# Minibinder variants against the Plesiomonas DNA gyrase inhibitor

Target, the DNA gyrase inhibitor from Plesiomonas: MQLQDLAACELAGVRVTGPYGQGYEAAMQHLMQWVHQHGVATREVIFIYHDDPNTTAPEQCRTDCCLTLAEPEAVAPSEAISRISLPGGRYATLRCQIASPEQYGAAWQQLMQELEQAGLQWDERPCFELYHHSGPQATSYDVSICIPVR

Starting binder: TRSDPTEFAEALDRQAGLGDRLFFRLLMAFARAFRAISDGASEEEIDRALSEWYRALERVRAARRQ

Predicted complex (target, then binder):
């Protein structure tokens, strides 16, 4: 676990409302079409989870499927693509290599356990996953799990 | 604010489907296609990456019957 102060940033995104894990492929299709049509220079993929699935009904859970932008001011508005603000501030982060889907939940659980053991307080800003650039031959994700803390 | 961090992580993993092997491969293909376009790769490299992405997308949709 690493503590980082992150700057607020503007992203291009598609909001998906519904059970986490569902509808993301349609959102990703809209993002890919938009990037291809506009030649947008971007760096990373970000999934932002706004709601606690233990206390929010699955049909009301909100995910923002997002891309980081080299030039946020150049983003053309579109009906499917919105500007999404990711709050800045202090985050507890875990950067890991995920070679299989099964390792994904373990990484989230590890970071949450370390946060609790360190006595850090989970802030109300959303949690997110940041997928770093992968080489063309990569067989794993280089991903940071980011938890807002006070 | 509502559940402890460990319960949040478990619920997210269970619900998000990111443990789904087909969706995992879709994200990989997405990231590769996205990088090729952003880096200004050759048209052949972009076309190959987009083809891989469209195939991965179709596999997810077929499995979910969308």
């Amino acid at each position: 676990m690493q503590l980082q102060d992150l700057a607020a940033c503007e992203l291009a995104g598609v909001r998906v409302t519904g059970p986490y894990g569902q509808g993301y492929e349609a959102a990703m299709q809209h993002l890919m079409q938009w990037v291809h049509q506009h030649g947008v220079a971007t760096r990373e993929v970000i999934f932002i989870y706004h709601d606690d699935p233990n206390t929010t009904a699955p049909e009301q859970c909100r995910t923002d499927c997002c891309l980081t932008l080299a030039e946020p001011e150049a983003v053309a508005p579109s009906e499917a693509i919105s500007r999404i603000s990711l709050p800045g501030g202090r985050y507890a982060t875990l950067r890991c290599q995920i070679a299989s889907p099964e390792q994904y939940g373990a990484a989230w659980q590890q970071l949450m356990q370390e946060l609790e053991q360190a006595g850090l307080q989970w802030d109300e800003r959303p949690c997110f996953e940041l997928y770093h650039h992968s080489g063309p031959q990569a067989t794993s994700y280089d991903v940071s799990i980011c938890i807002p803390v006070r | 604010t509502r559940s402890d961090p460990t319960e949040f992580a478990e619920a997210l993993d269970r619900q998000a489907g990111l443990g789904d092997r087909l969706f995992f491969r879709l994200l990989m293909a997405f990231a590769r296609a996205f990088r090729a376009i952003s880096d200004g790769a050759s048209e052949e490299e972009i076309d190959r990456a987009l083809s891989e992405w469209y195939r991965a997308l179709e596999r997810v949709r077929a499995a979910r019957r969308q």

All structures and binding effects described here were computed, and none was measured.

## L57A

The L57A mutation in helix 3 left predicted binding about the same. Binder Leu57 had rested against target Glu25 and Gln29, whereas alanine reached only Glu25. Binder Trp53 and Tyr54 picked up contacts with Glu25 and Gln29, respectively, which may have made up for the shorter side chain. The starting design remained the parent.

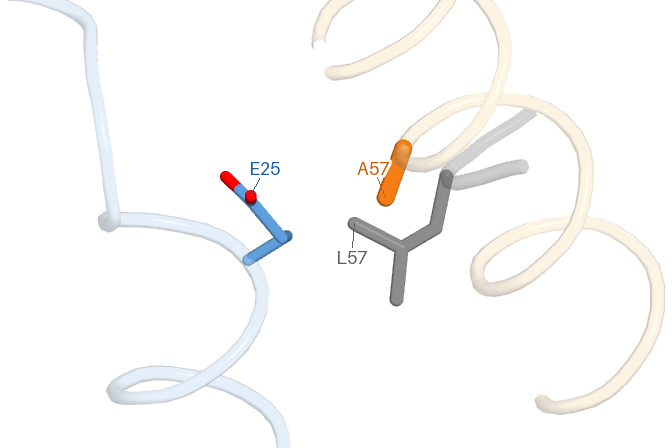
L57A beside target Glu25, with the old binder laid onto the new pose, the old side chain in gray, the new one in orange and the target residue in blue. Dashes in these pictures mark polar contacts in a single prediction; a bond that most other predictions lack is treated as absent in the text.

## R21I and I37S

Together, R21I and I37S in helix 2 were predicted to diminish binding and were not kept. In the parent, binder Arg21 lay against target Pro101 and formed a salt bridge with Glu102, while binder Ile37 touched target Val35 and His36. The variant could not be placed reliably on the target. Losing either the charge pair or the nonpolar contact could account for the result.

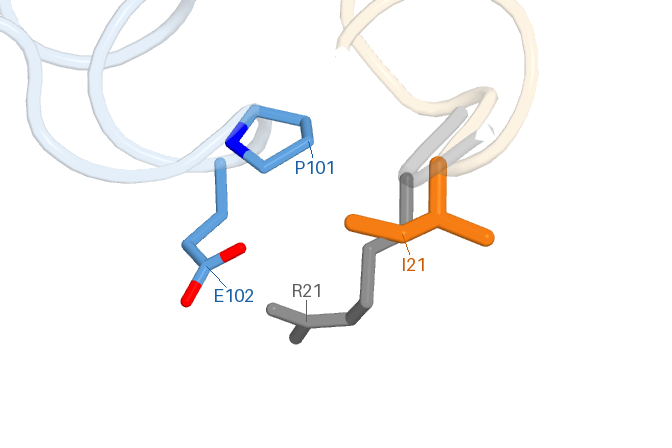
R21I with target Pro101 and Glu102.

## A31M

Predicted binding was much stronger with A31M. Binder Ala31, in helix 2, had made no consistent contact, but methionine reached Val45, Tyr131 and Tyr141 on the target's strands. Its long, flexible, nonpolar side chain probably filled space over the aromatic rings that a methyl group had left empty. This variant became the parent.

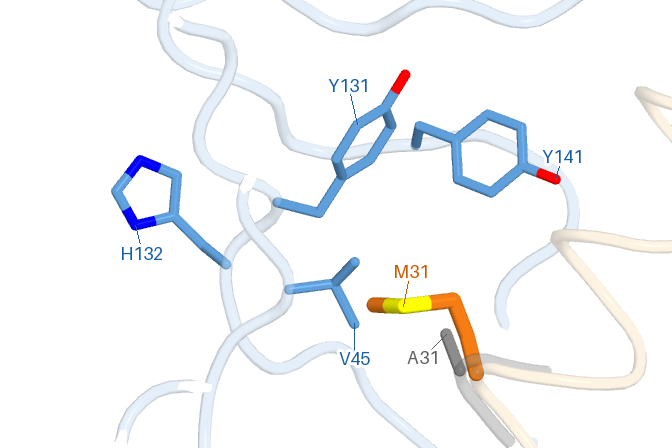
A31M with target Val45, Tyr131, His132 and Tyr141.

## I37F

I37F was computed to be unfavorable, so the parent kept Ile37. Phenylalanine met the same target residues, Val35 and His36, but farther along helix 2, binder Leu26 and Leu27 lost contact with target Met28. The bulkier ring may have shifted the helix without finding any new partner of its own.

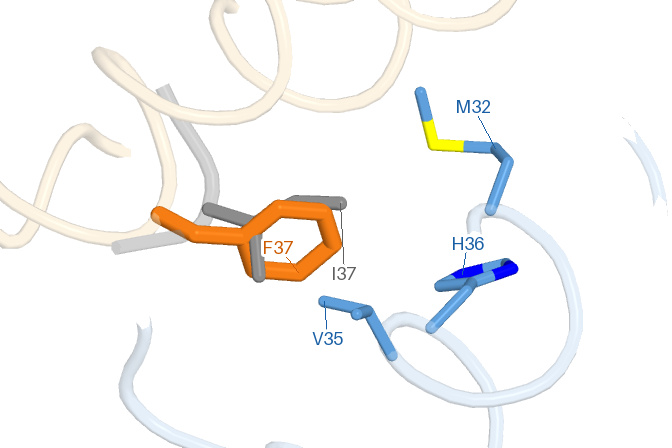
I37F with target Met32, Val35 and His36.

## L50K

L50K, in helix 3, was predicted to destabilize the complex greatly and was dropped. Binder Leu50 had covered Met32 and His36 on a target helix. Lysine lost Met32 and only grazed His36. A charged side chain is costly to remove from water, which probably made it a poor cover for the nonpolar methionine.

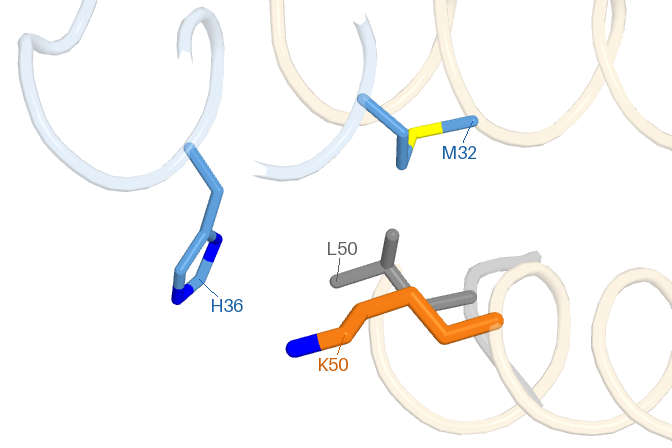
L50K with target Met32 and His36.

## F30K

With F30K, predicted binding was much weaker, and the parent was retained. Binder Phe30 had extended from helix 2 into a hydrophobic cluster formed by target Met28, Leu31 and Met32 on a helix and Val45 and Leu67 on the strands. The modelling found no dependable arrangement for the variant complex. The likely cause was the exchange of a large aromatic ring for a charge that those side chains could not neutralize.

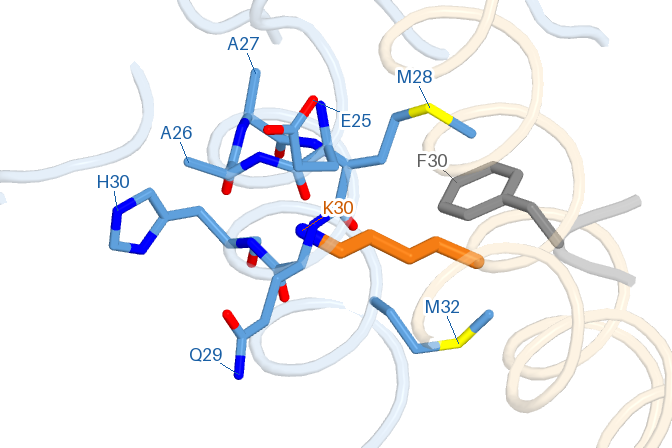
F30K, with the variant laid onto the parent's pose, near target residues including Met28, Gln29 and Met32.

## F23L and W53F

The combination of F23L and W53F was predicted to boost binding, and both were carried forward. In helix 2, binder Leu23 kept the contact with target Tyr24 and exchanged target Met28 for Gly21. In helix 3, binder Phe53 touched target Met28, Gln29 and Met32, as tryptophan had.

Elsewhere, binder Leu18 gained target Phe47 and Tyr131, and binder Arg64 formed a hydrogen bond to the backbone of target Gly21. The smaller hydrophobic side chains may have let the binder settle closer, although neither mutation was tested alone.

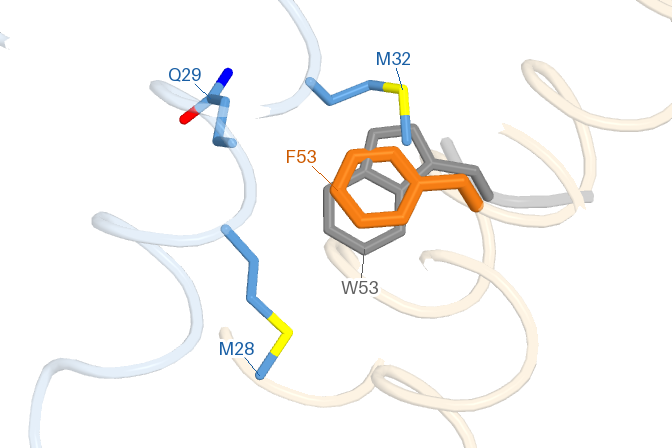
W53F with target Met28, Gln29 and Met32.

## F24H and D39H

Pairing F24H with D39H in helix 2 was computed to be unfavorable, and neither was kept. Binder Phe24 had spread across target Ile98, Ala99, Ser100, Pro101, Tyr104 and Tyr141. Histidine added a hydrogen bond to Tyr141 but gave up Ile98, Ala99 and Tyr104, and binder Met31 also lost its contact with Tyr141. Binder His39 merely brushed target His133, where aspartate had lacked a steady partner. The contacts suggested that the smaller, more polar ring at position 24 was the main cost, though its effect was not isolated.

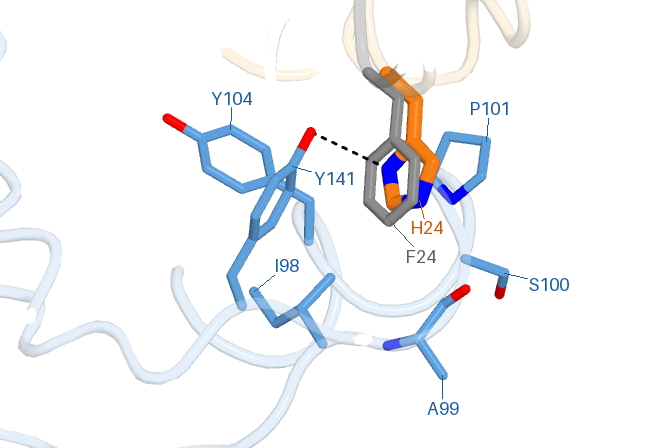
F24H with target Ile98, Ala99, Ser100, Pro101, Tyr104 and Tyr141.

## M28E

M28E, in helix 2, was predicted to stabilize the complex and gave the next parent. Binder Met28 had touched target Thr139, Ser140 and Tyr141. Glutamate retained only Tyr141, including the backbone hydrogen bond. Binder Gln15 gained target Pro53, but the salt bridge from binder Arg21 to target Glu102 disappeared, as did the hydrogen bond from binder Arg32 to target Ala138. These changes were mostly losses and did not explain the improvement.

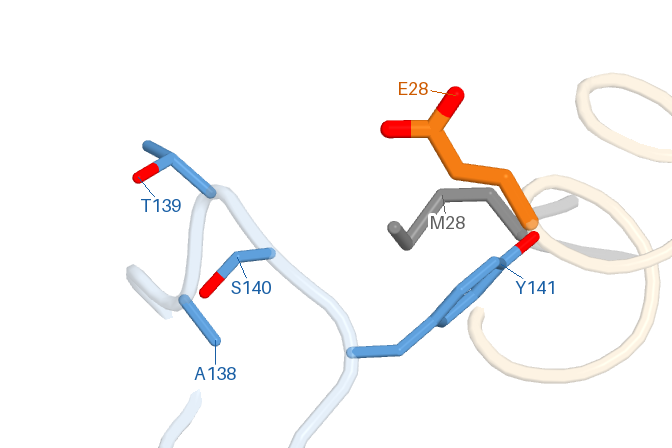
M28E with target Ala138, Thr139, Ser140 and Tyr141.

## T1G

T1G was computed to be neutral, and the parent stayed as it was. Binder Thr1 had made a backbone hydrogen bond to target Thr55, with which glycine had only marginal contact. Chain ends are often mobile, so this bond may have contributed little.

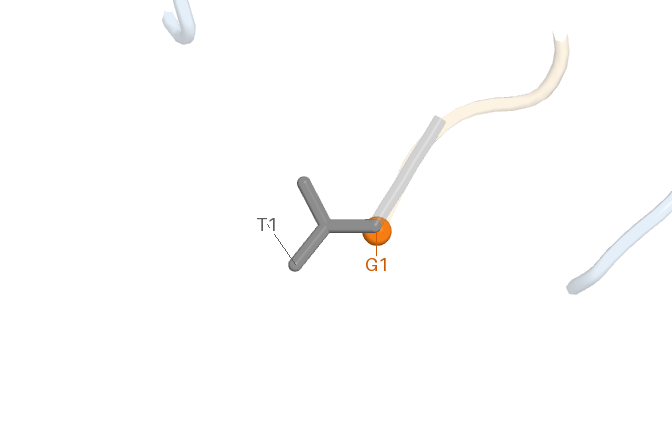
T1G, with no target residue close enough to be drawn.

## S3N and F34W

A variant carrying S3N and F34W showed essentially unchanged predicted binding and was not adopted. Binder Ser3, in the N-terminal loop, had hydrogen-bonded to target Asp52 and Asn54, while asparagine held no lasting contact. In helix 2, binder Trp34 kept phenylalanine's contacts with target Val35, Thr42, Arg43, Val45 and Leu67, adding Ala41 and a hydrogen bond to the Val40 backbone. A loss at one site may have cancelled a gain at the other, or both may have mattered little.

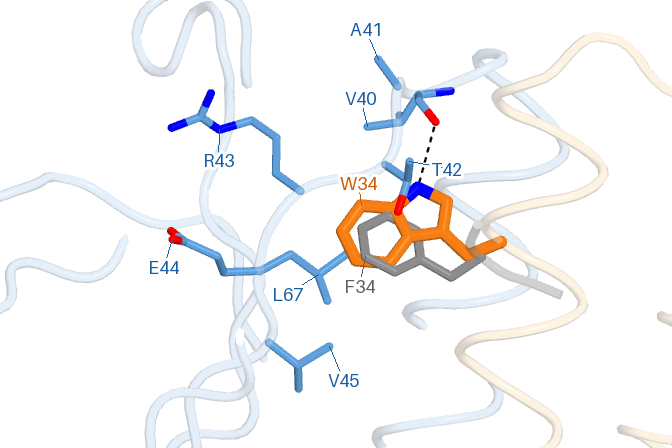
F34W with target residues including Val40, Ala41, Thr42, Arg43, Val45 and Leu67.

## D4S and F34L

D4S with F34L was computed to be favorable, and both entered the parent. Binder Asp4 had no steady contact, although in the starting design it had lain near the like charge of target Glu116. The neutral serine lightly touched target Glu116 and Trp122.

Binder Leu34 kept target Val35 and Leu67, gained Met32 and let go of Thr42, Arg43 and Val45, while binder Ser38 gained a hydrogen bond to target Thr42. Reduced charge repulsion and an easier fit beside the Thr42 loop were both plausible reasons, and this variant could not separate them.

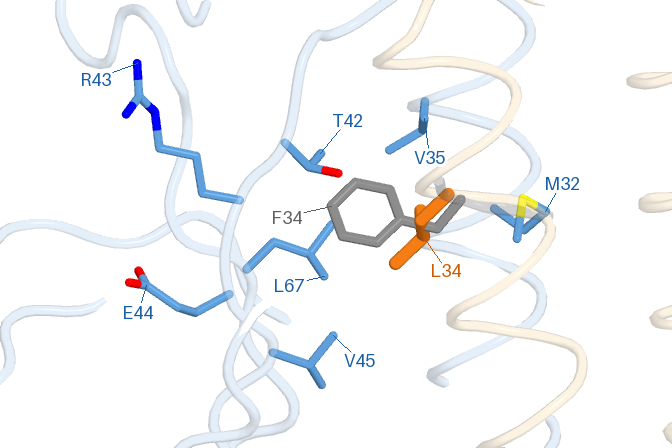
F34L with target residues including Met32, Val35, Thr42 and Leu67.

## R2I and P5I

Predicted binding was weaker after R2I and P5I, which were discarded. Binder Arg2 had lain against target Trp122 and Glu124 and hydrogen-bonded to the Asp123 backbone. Isoleucine touched target Asp52 and Trp122, but its side chain could not make that bond. In helix 1, binder Ile5 kept proline's contacts with target Met112 and Glu116 but lost Leu115 and Trp122. Binder Ser3 also lost its hydrogen bonds to target Asp52 and Asn54, suggesting that the pair had unsettled the N-terminal segment.

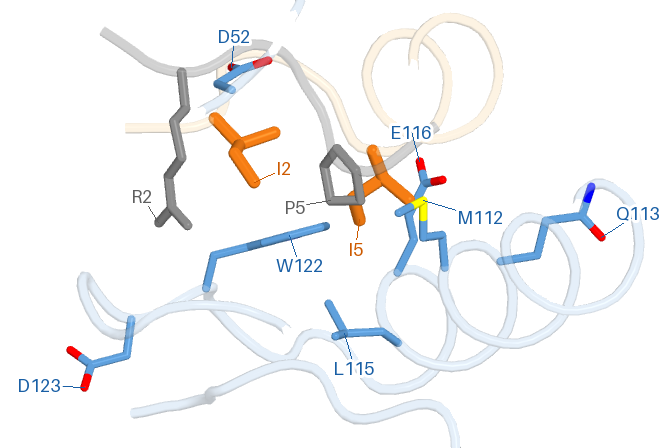
R2I and P5I with target residues including Asp52, Met112, Leu115, Glu116, Trp122 and Asp123.

## E10D and F24E

E10D and F24E together were predicted to diminish binding, leaving the parent in place. In helix 1, binder Asp10 formed a hydrogen bond to target Gln109, which glutamate had only skimmed. Binder Glu24 kept target Pro101 and Tyr141 but lost Ile98, Ala99, Ser100 and Tyr104, and binder Leu18 came away from target Tyr24 and Phe47. As in the F24H variant, a new hydrogen bond apparently failed to offset the loss of phenylalanine's broad nonpolar contact, although a second mutation was again present.

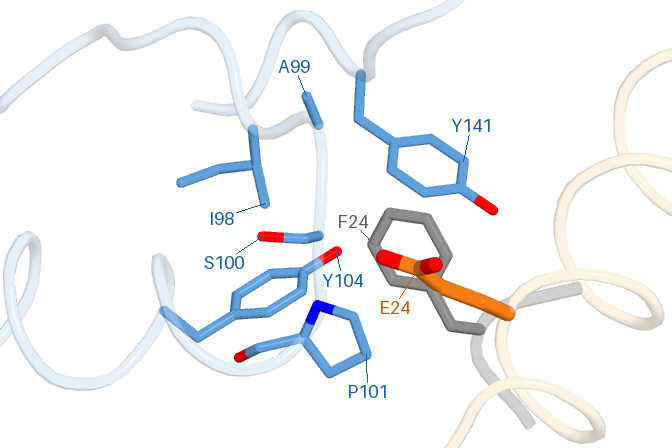
F24E with target Ile98, Ala99, Ser100, Pro101, Tyr104 and Tyr141.

## R2I and L50H

Combining R2I with L50H was predicted to destabilize the complex, and the pair was set aside. Binder Ile2 touched only target Trp122, losing arginine's interactions with Asp123 and Glu124. Binder His50 still met target Met32 and His36, though with a more polar surface than leucine. Both variants containing R2I fared worse, consistent with this acidic target loop preferring arginine, but the earlier L50K result made position 50 a credible cause too.

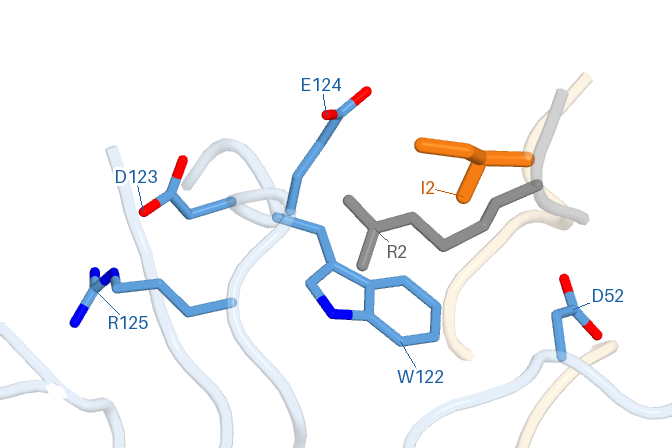
R2I with target Asp52, Trp122, Asp123, Glu124 and Arg125.

## L18F

L18F made no appreciable difference to predicted binding, so leucine stayed. From the loop between helices 1 and 2, binder Leu18 had contacted target Tyr24, Phe47, Tyr104 and Tyr131. Phenylalanine traded Tyr131 for target Met28, while binder Phe24 lost target Ile98. This aromatic patch seemed to accept either hydrophobic side chain without rewarding the extra size.

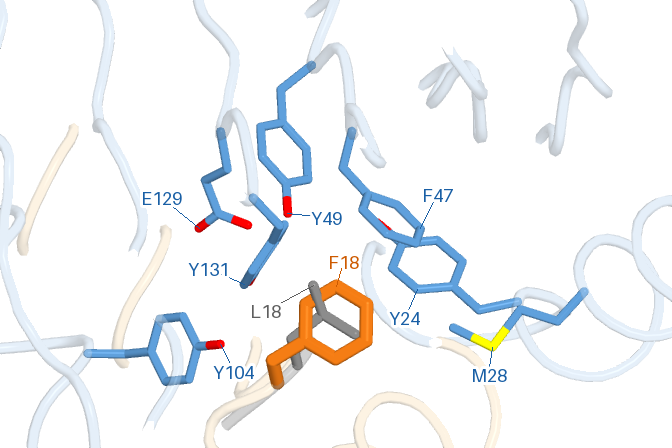
L18F with target residues including Tyr24, Met28, Phe47, Tyr104 and Tyr131.

## G19V and R32D

The variant with G19V and R32D was computed to be unfavorable and was not kept. Binder Gly19 had only faint contact with target Pro101 and Tyr104, as did valine with target Gly21 and Pro101. In helix 2, binder Arg32 had grazed target Pro136 and Ala138, and aspartate found no regular partner.

Binder Leu18, however, lost target Tyr24 and Phe47, and binder Arg14 lost its hydrogen bond to target Asn54. Glycine allows backbone angles that valine disfavors, so the loop may have changed shape, though a contribution from the charge reversal could not be excluded.

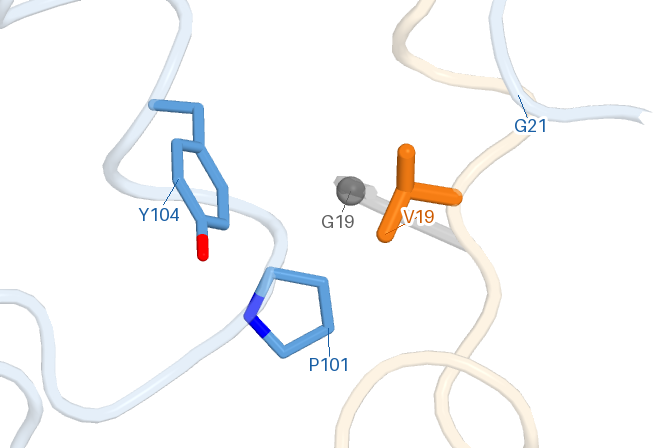
G19V with target Gly21, Pro101 and Tyr104.

## The design with D4S, F23L, M28E, A31M, F34L and W53F

The best design of the series carried D4S, F23L, M28E, A31M, F34L and W53F. Its predicted binding was much stronger than that of the starting binder, and its interface was modelled with confidence.

Final binder: TRSSPTEFAEALDRQAGLGDRLLFRLLEAFMRALRAISDGASEEEIDRALSEFYRALERVRAARRQ

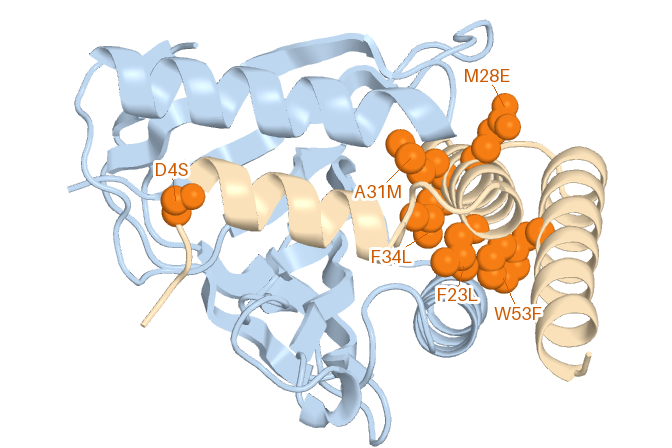
The whole final complex, with the target in pale blue, the binder in pale orange and the side chains that differ from the start as orange spheres.

## What the predictions favored

The predictions favored a hydrophobic face on binder helix 2, supported by helix 3. Single mutations gave the clearest evidence: Phe30 in the cluster around target Met28, Met32 and Leu67, a long nonpolar Met31 reaching target Tyr131 and Tyr141, and Leu50 over target Met32. Isoleucine was preferred to phenylalanine at binder position 37, and glutamate to methionine at 28, the latter for unclear reasons.

Paired mutations gave less direct support for binder Phe24 against the target's Ile98 to Tyr104 segment, moderately sized hydrophobic residues at 23, 34 and 53, and glycine at 19. They also pointed to binder Arg2, a neutral Ser4 and Pro5 beside the acidic surroundings of target Trp122.

The changes most clearly disfavored were lysines at binder positions 30 and 50. Polar replacements for Phe24 and the R21I and I37S pair also appeared best avoided. Extra bulk at 18, 34 or 37 brought no predicted gain in the variants tried, and a larger side chain was clearly favored only at 31, where it reached target surface that alanine could not.